# Minibinder substitutions against an Acrocarpospora Wbl protein

The target was a 4Fe-4S Wbl-type domain-containing protein from Acrocarpospora, or possibly one domain of it. Its site spanned helices and loops, with hydrophobic patches set among charged side chains.

Target sequence: MTLLQLPRTIAPPNTLSDLNELRLTVMAYGTCRGTTNPDAWFPDEPDWEDDSQEATEARGTHKQTARMLCGGCPVRAECLEAALAEEQLLPRSAIHGIRGARSAWERLKLRRSRQRSATRQTRKAA

Starting minibinder, 84 residues: HRRRDFSEETFRALLELARNALPFFEGASADNHPFFYILVRDWIKILRAIIKDTDDPAEKAVLRQLLQQFEELAERLYREEEDD

Computed backbone of the complex, before any changes:
Amino acid sequence: MTLLQLPRTIAPPNTLSDLNELRLTVMAYGTCRGTTNPDAWFPDEPDWEDDSQEATEARGTHKQTARMLCGGCPVRAECLEAALAEEQLLPRSAIHGIRGARSAWERLKLRRSRQRSATRQTRKAA
Amino acid sequence: HRRRDFSEETFRALLELARNALPFFEGASADNHPFFYILVRDWIKILRAIIKDTDDPAEKAVLRQLLQQFEELAERLYREEEDD
């Protein structure tokens, strides 16, 4: 897999049943099942608006940590999509932790990117 | 008067997601303990945030009952991890 290539992509779930299938898949095959340190999934996140050098470095560290914890997980795509679906309606302050090889910051950015793309597609279809 | 920043439809969708998630995690086994702990902790944080933004006492009470169930589950999962 390259940065440009699709990691194994999963359509966002449309129903609770679809979401539960993603959850079942993660429960069955997630490599985090073997961790002795679950707190590693909850690094302290800088405030969303903080653009200091310290915040930028922390986000880079969290990005690397997410790759180290979940990068080899065969179901990281399912885990990510489940997280995004659960978080879609939540304020930024309620979004924490590493899910699906992505930090909370990365998932918030991905959510925003998808919302902007969905708006563009809606205008093209009209 | 202050309402939640999200619609009633959005509130009901969040409530359904939380209710749907809880029995799913109650089937946790020792094999999956750390993973379920991560997810249950995430749901606890979600529910606390929603409760904070909810003004209706009846809705708040329902959410608090769900939160308590998740917190009891987290205690059970955390305690099992420490014994290992």

Initially, binder helix 1 met target Leu16, Asn20, Arg23, Leu24, Met27 and Leu89, while helix 2 ran from target Met27 and Arg33, past Pro38 and Phe42, to Leu90 and Ala94. Every structure, gain, loss and neutral result here was computed rather than measured. Each mutant was made from and compared with the template, the best design up to that point.

## Helix 2 and the target's Leu16 to Met27 stretch

The p.Ala49Asn mutant scored about level with the template and was not kept. Binder Ala49 had rested on target Ala94; asparagine retained that contact, touched Ser93 and hydrogen-bonded to its backbone, with no evident benefit.

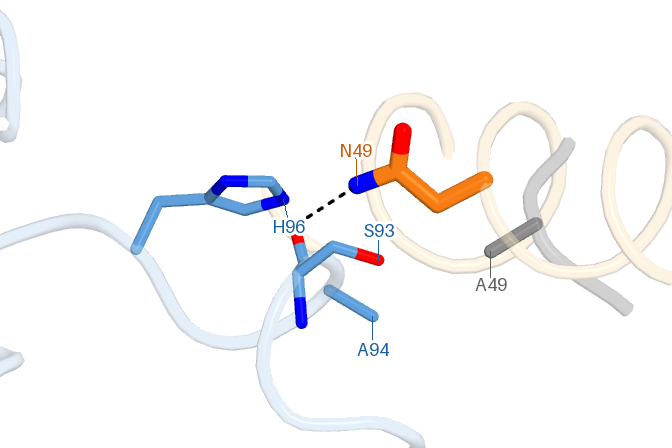
Binder p.Ala49Asn, with the old side chain gray, the new one orange, and target Ser93, Ala94 and His96 blue. The close-ups each come from a single predicted structure, whose polar contacts are dashed; the discussion ignores those that don't recur across predictions.

Together, p.Glu16Asp, p.Asn20Lys and p.Leu39His scored below the template. Binder Glu16 had grazed target Leu16, binder Asn20 had hydrogen-bonded to target Asn20 and Arg23, and binder Leu39 had lain against target Arg99. Lysine near Arg23 might have been repelled, but the mutant could not be placed reliably, leaving the cause open.

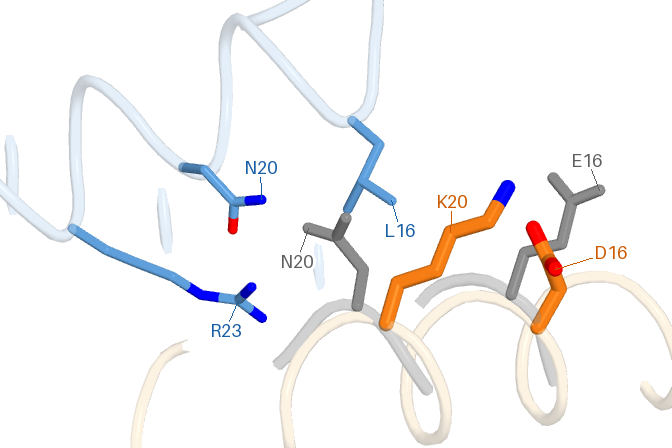
Binder p.Asn20Lys and p.Glu16Asp with target Leu16, Asn20 and Arg23.

Combining p.Glu16Gln, p.Asn20Asp and p.Phe36Met made little difference, and the template stayed. Binder Gln16 had no stable partner, Asp20 kept target Leu16 but lost the hydrogen bonds, and Met36 took over the packing against target Met27. Binder Ile50 also left target Leu90. The hydrogen bonds at position 20 appeared dispensable in this combination.

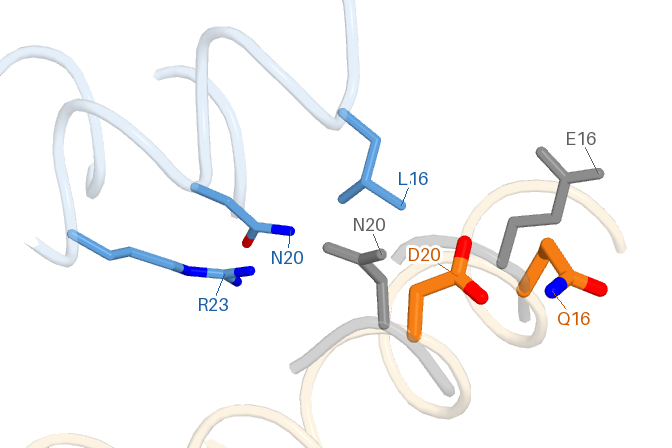
Binder p.Asn20Asp and p.Glu16Gln beside target Leu16, Asn20 and Arg23.

With p.Asp42Phe, the mutant scored above the template and replaced it. Binder Asp42 had formed a salt bridge with target Arg99, but sat close to the like charges of Glu86 and Glu87. The new ring packed against target Phe42, Gly97 and Arg99. Relief of repulsion and added nonpolar contact probably outweighed the lost bridge.

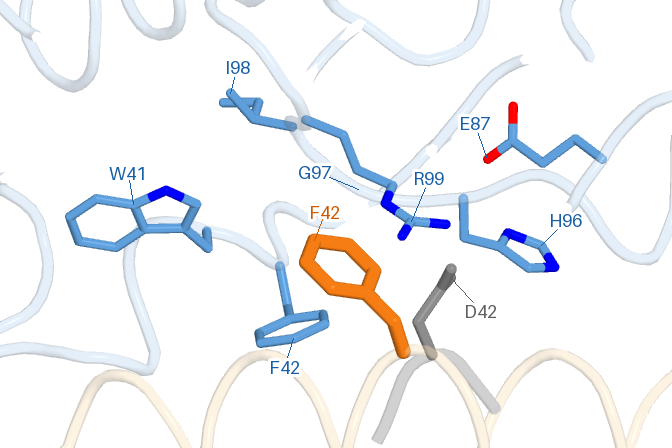
Binder p.Asp42Phe among target Phe42, Glu87, Gly97, Arg99 and their neighbours.

The pair p.Arg41Gln and p.Ile46Val was roughly neutral and was not carried forward. Binder position 41 lost its salt bridge to target Asp39 but still touched target Phe42. Binder Val46 kept target Leu90 and added Ala94, while binder Phe42 lost target Gly97. The bridge did not seem essential.

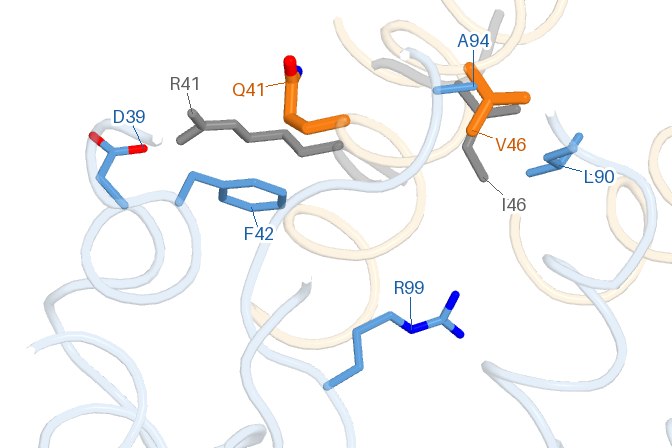
Binder p.Ile46Val and p.Arg41Gln with target Asp39, Phe42, Leu90, Ala94 and Arg99.

A mutant carrying p.Phe24Asn, p.Phe36Ile and p.Trp43Asp scored below the template. Binder Phe24 had covered target Asn20, Arg23, Leu24 and Met27, and binder Phe36 had also touched Met27; neither replacement held a contact. Binder position 43 traded packing against target Glu86 for a salt bridge with Arg23, and the binder shifted, rearranging helix 1 contacts. Losing aromatic surface was a plausible cause, though no single ring could be blamed.

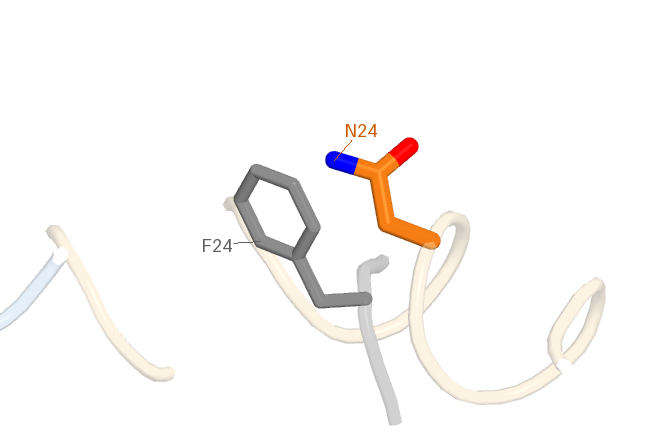
Binder p.Phe24Asn, with the old binder overlaid on the new pose and no target residue near enough to draw.

The substitutions p.Ala21Gly, p.Phe35Lys and p.Lys45Arg scored on a par with the template, which was retained. Binder position 21 still skimmed target Arg23, and position 45 still lay against target Phe42 and His96. Binder Phe35 had covered target Val26, Met27, Cys32 and Arg33, whereas lysine only brushed Arg33. The contacts did not explain why that loss was tolerated.

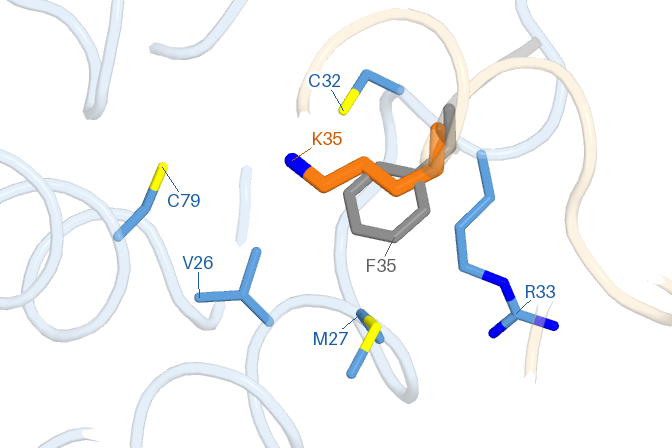
Binder p.Phe35Lys near target Val26, Met27, Cys32 and Arg33.

Pairing p.Phe6His with p.Leu39Met was expected to help, and both entered the template. Binder position 6 had no lasting target contact before or after. Binder Leu39 by then had none either, and methionine only just reached target Arg99. So small a contact change left the gain unexplained.

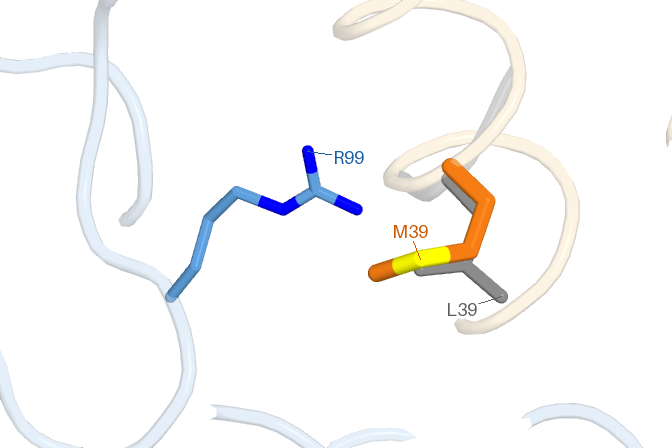
Binder p.Leu39Met beside target Arg99.

## The target's Pro38 patch and the surface around Arg23 and Glu86

On its own, p.Ile38Phe scored below the template. Binder Ile38 had fitted against target Pro38, Trp41 and Phe42. Phenylalanine added target Cys32 and Thr35, but binder Phe35 lost target Arg33 and binder Tyr37 lost target Pro38. The larger ring may have propped its neighbours away from the surface.

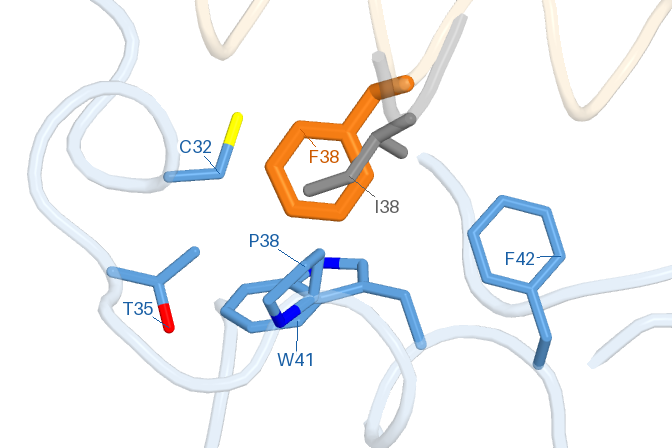
Binder p.Ile38Phe against target Cys32, Thr35, Pro38, Trp41 and Phe42.

The combination of p.Leu17Glu and p.Arg41Met was expected to hurt and was dropped. Binder position 17 exchanged packing against target Glu86 for a salt bridge with Arg23, while binder Met41 kept target Phe42 without the Asp39 bridge. Binder Asn20 lost its hydrogen bonds, and binder Phe24 lost target Asn20. Glutamate may have disturbed the polar network around target Arg23.

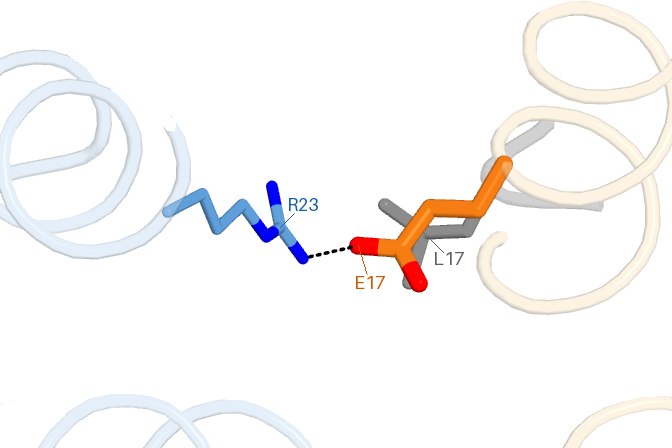
Binder p.Leu17Glu and target Arg23, with the old binder overlaid on the new pose.

Introducing p.Ala21Asn and p.Phe24Val gave a mutant that scored below the template. Binder position 21 remained at the fringe of target Arg23, but valine held none of the ring's contacts with target Asn20, Arg23 and Leu24. Binder Asn20 lost target Leu16 and Arg23, although binder Thr10 gained target Leu89. Like asparagine earlier, valine seemed too short for position 24.

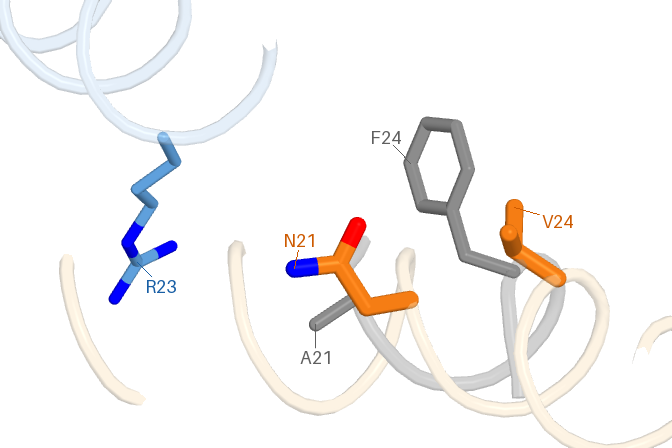
Binder p.Phe24Val and p.Ala21Asn near target Arg23, with the old binder superimposed on the new pose.

The mutant with p.Leu17Tyr, p.Phe35Ser and p.Ile38Pro scored far below the template. Binder Tyr17 kept target Glu86 and added Leu16, Leu19 and Ala85. Binder Ser35 hydrogen-bonded to the target Met27 backbone but packed only against Arg33. Proline at binder position 38 touched target Cys32 in place of Pro38, Trp41 and Phe42. Lacking a backbone NH, it may also have strained helix 2, though its effect was not isolated.

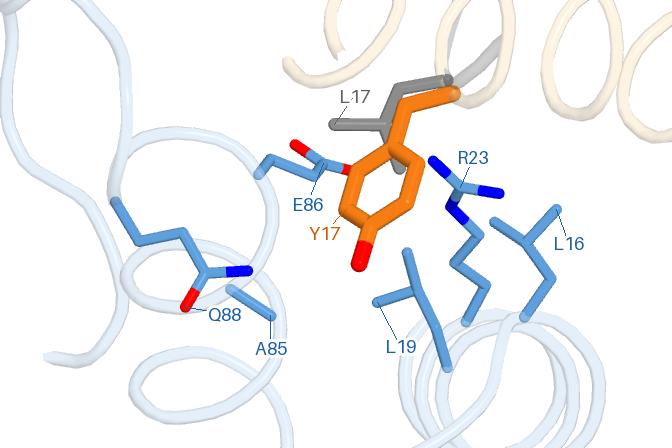
Binder p.Leu17Tyr among target Leu16, Leu19, Arg23, Ala85 and Glu86.

Made together, p.Leu17Lys, p.Arg41Met and p.Ala49Thr scored above the template, and all were carried forward. Binder Lys17 kept target Glu86, packed against Ala85 and hydrogen-bonded to its backbone, while its own backbone bonded to target Arg23. Binder Thr49 kept target Ala94, adding Ser93 and a hydrogen bond to His96. Binder Leu14 gained target Leu90, and binder Phe42 gained target Ile98. Binder Met41, again without the Asp39 bridge, had also been in the lower-scoring Glu17 mutant, so the gain probably involved Lys17, Thr49 or both.

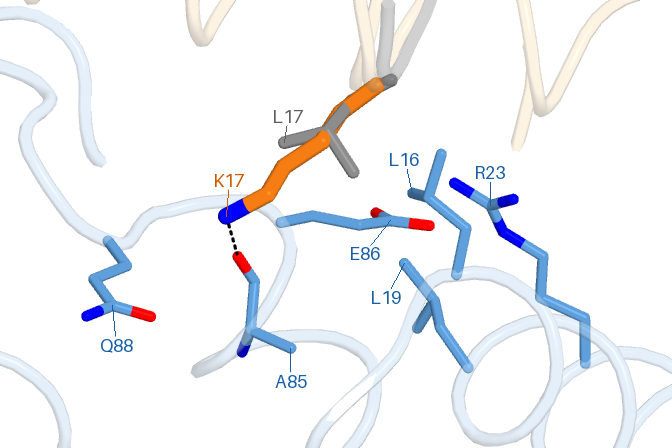
Binder p.Leu17Lys among target Leu16, Leu19, Arg23, Ala85 and Glu86.

## The target's Pro38 patch and Leu89 to His96 segment

Jointly, p.Ile38Met and p.Ile50Thr were expected to hurt greatly. Binder Met38 kept the isoleucine's partners and added target Cys32, but Thr50 lost the packing against target Pro91 and Ala94. Binder Glu9 also left target Leu89, and binder Phe42 left target Ile98. A smaller, polar residue at 50 and a more flexible one at 38 could both have contributed.

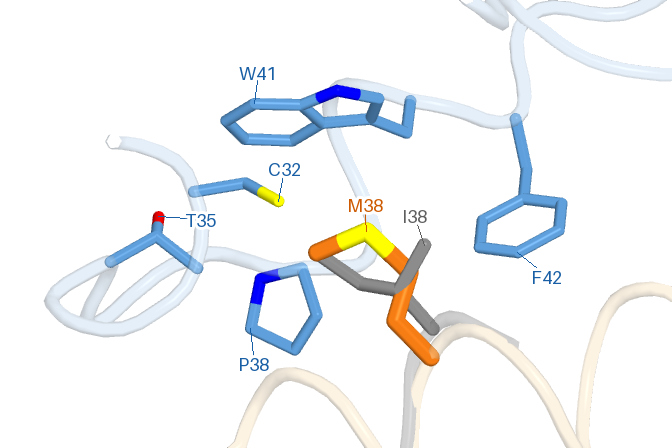
Binder p.Ile38Met against target Cys32, Thr35, Pro38, Trp41 and Phe42.

With p.Ile38Lys and p.Ile50Asp, the design scored far below the template. Binder Lys38 formed a salt bridge with target Asp39 but lost Trp41, Asp50 held no stable contact, and the binder moved on the target. Charges probably suited these two nonpolar patches poorly.

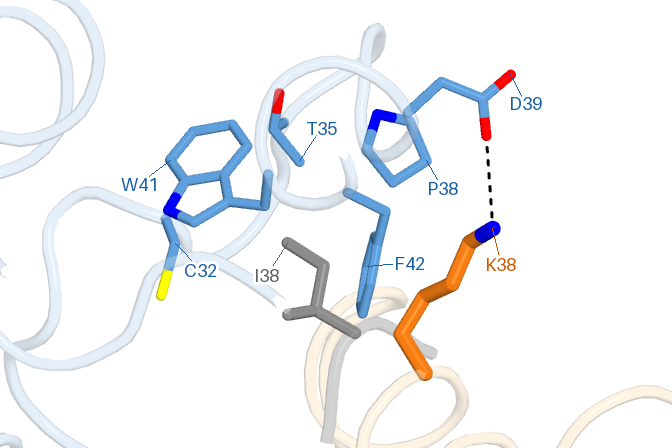
Binder p.Ile38Lys with target Pro38, Asp39, Trp41, Phe42 and nearby residues.

The p.Thr49Asp and p.Ile50Phe mutant scored below the template. Binder Asp49 kept target Ser93 and the His96 hydrogen bond, and binder Phe50 kept target Pro91, but neither touched Ala94. That loss may have outweighed a new hydrogen bond from binder Asp53 to target Ser93.

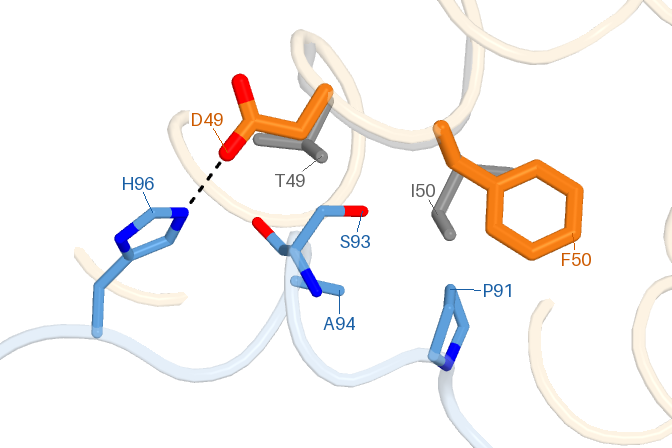
Binder p.Thr49Asp and p.Ile50Phe beside target Pro91, Ser93, Ala94 and His96.

As a set, p.Glu9Ala, p.Thr10Ser and p.Ile38Val were expected to hurt. Binder Ala9 scarcely reached target Leu89, where glutamate had packed. Binder Ser10 kept the hydrogen bond to the Leu89 backbone but leaned on target Leu89 instead of Leu90. Binder Val38 retained the isoleucine's partners. All three side chains were smaller, suggesting looser packing.

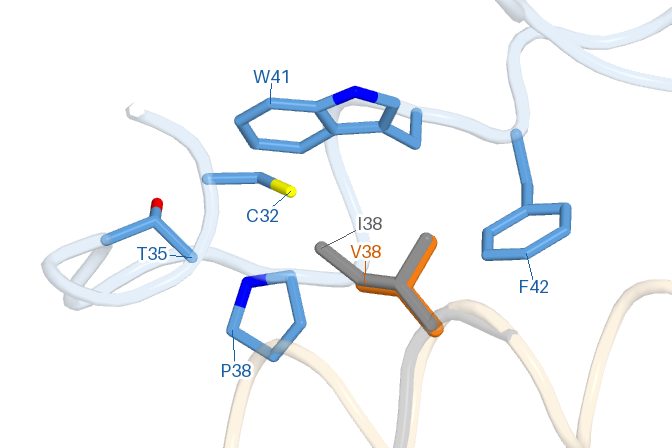
Binder p.Ile38Val against target Cys32, Thr35, Pro38, Trp41 and Phe42.

## The whole interface

The best design carried p.Phe6His, p.Leu17Lys, p.Leu39Met, p.Arg41Met, p.Asp42Phe and p.Ala49Thr. It scored far above the start, with a confidently predicted interface.

Final sequence: HRRRDHSEETFRALLEKARNALPFFEGASADNHPFFYIMVMFWIKILRTIIKDTDDPAEKAVLRQLLQQFEELAERLYREEEDD

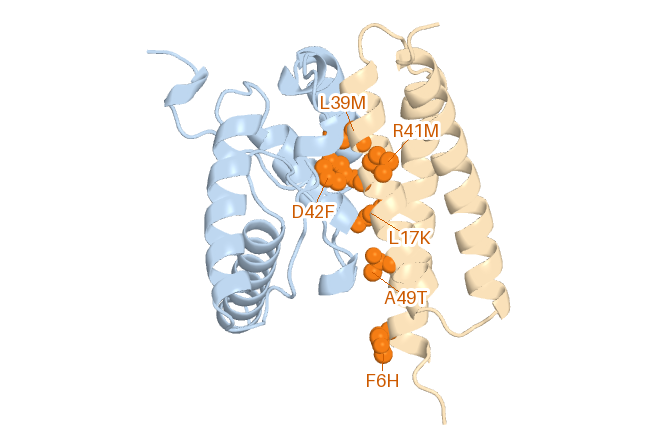
The final complex, with the target pale blue, the binder pale orange and side chains differing from the start as orange spheres.

On binder helix 2, the predictions favored a nonpolar face. The clearest evidence, from single substitutions, supported Phe42 against target Phe42 and Gly97 to Arg99, and Ile38 against target Pro38, Trp41 and Phe42. Combined substitutions also pointed to binder Ile50 against target Pro91 and Ala94, and a small hydrogen-bonding Thr49 near target His96. On helix 1, they favored an aromatic Phe24 over target Arg23 and Leu24, and Lys17 beside target Ala85 and Glu86.

Binder positions 35, 36, 41, 45 and 46 each tolerated a replacement in some combination. The predictions argued against acidic residues at binder positions 17 and 42, short side chains at 24, and every tested replacement of Ile38 or Ile50, although most were tried alongside other changes. They did not favor giving up nonpolar packing to gain a salt bridge.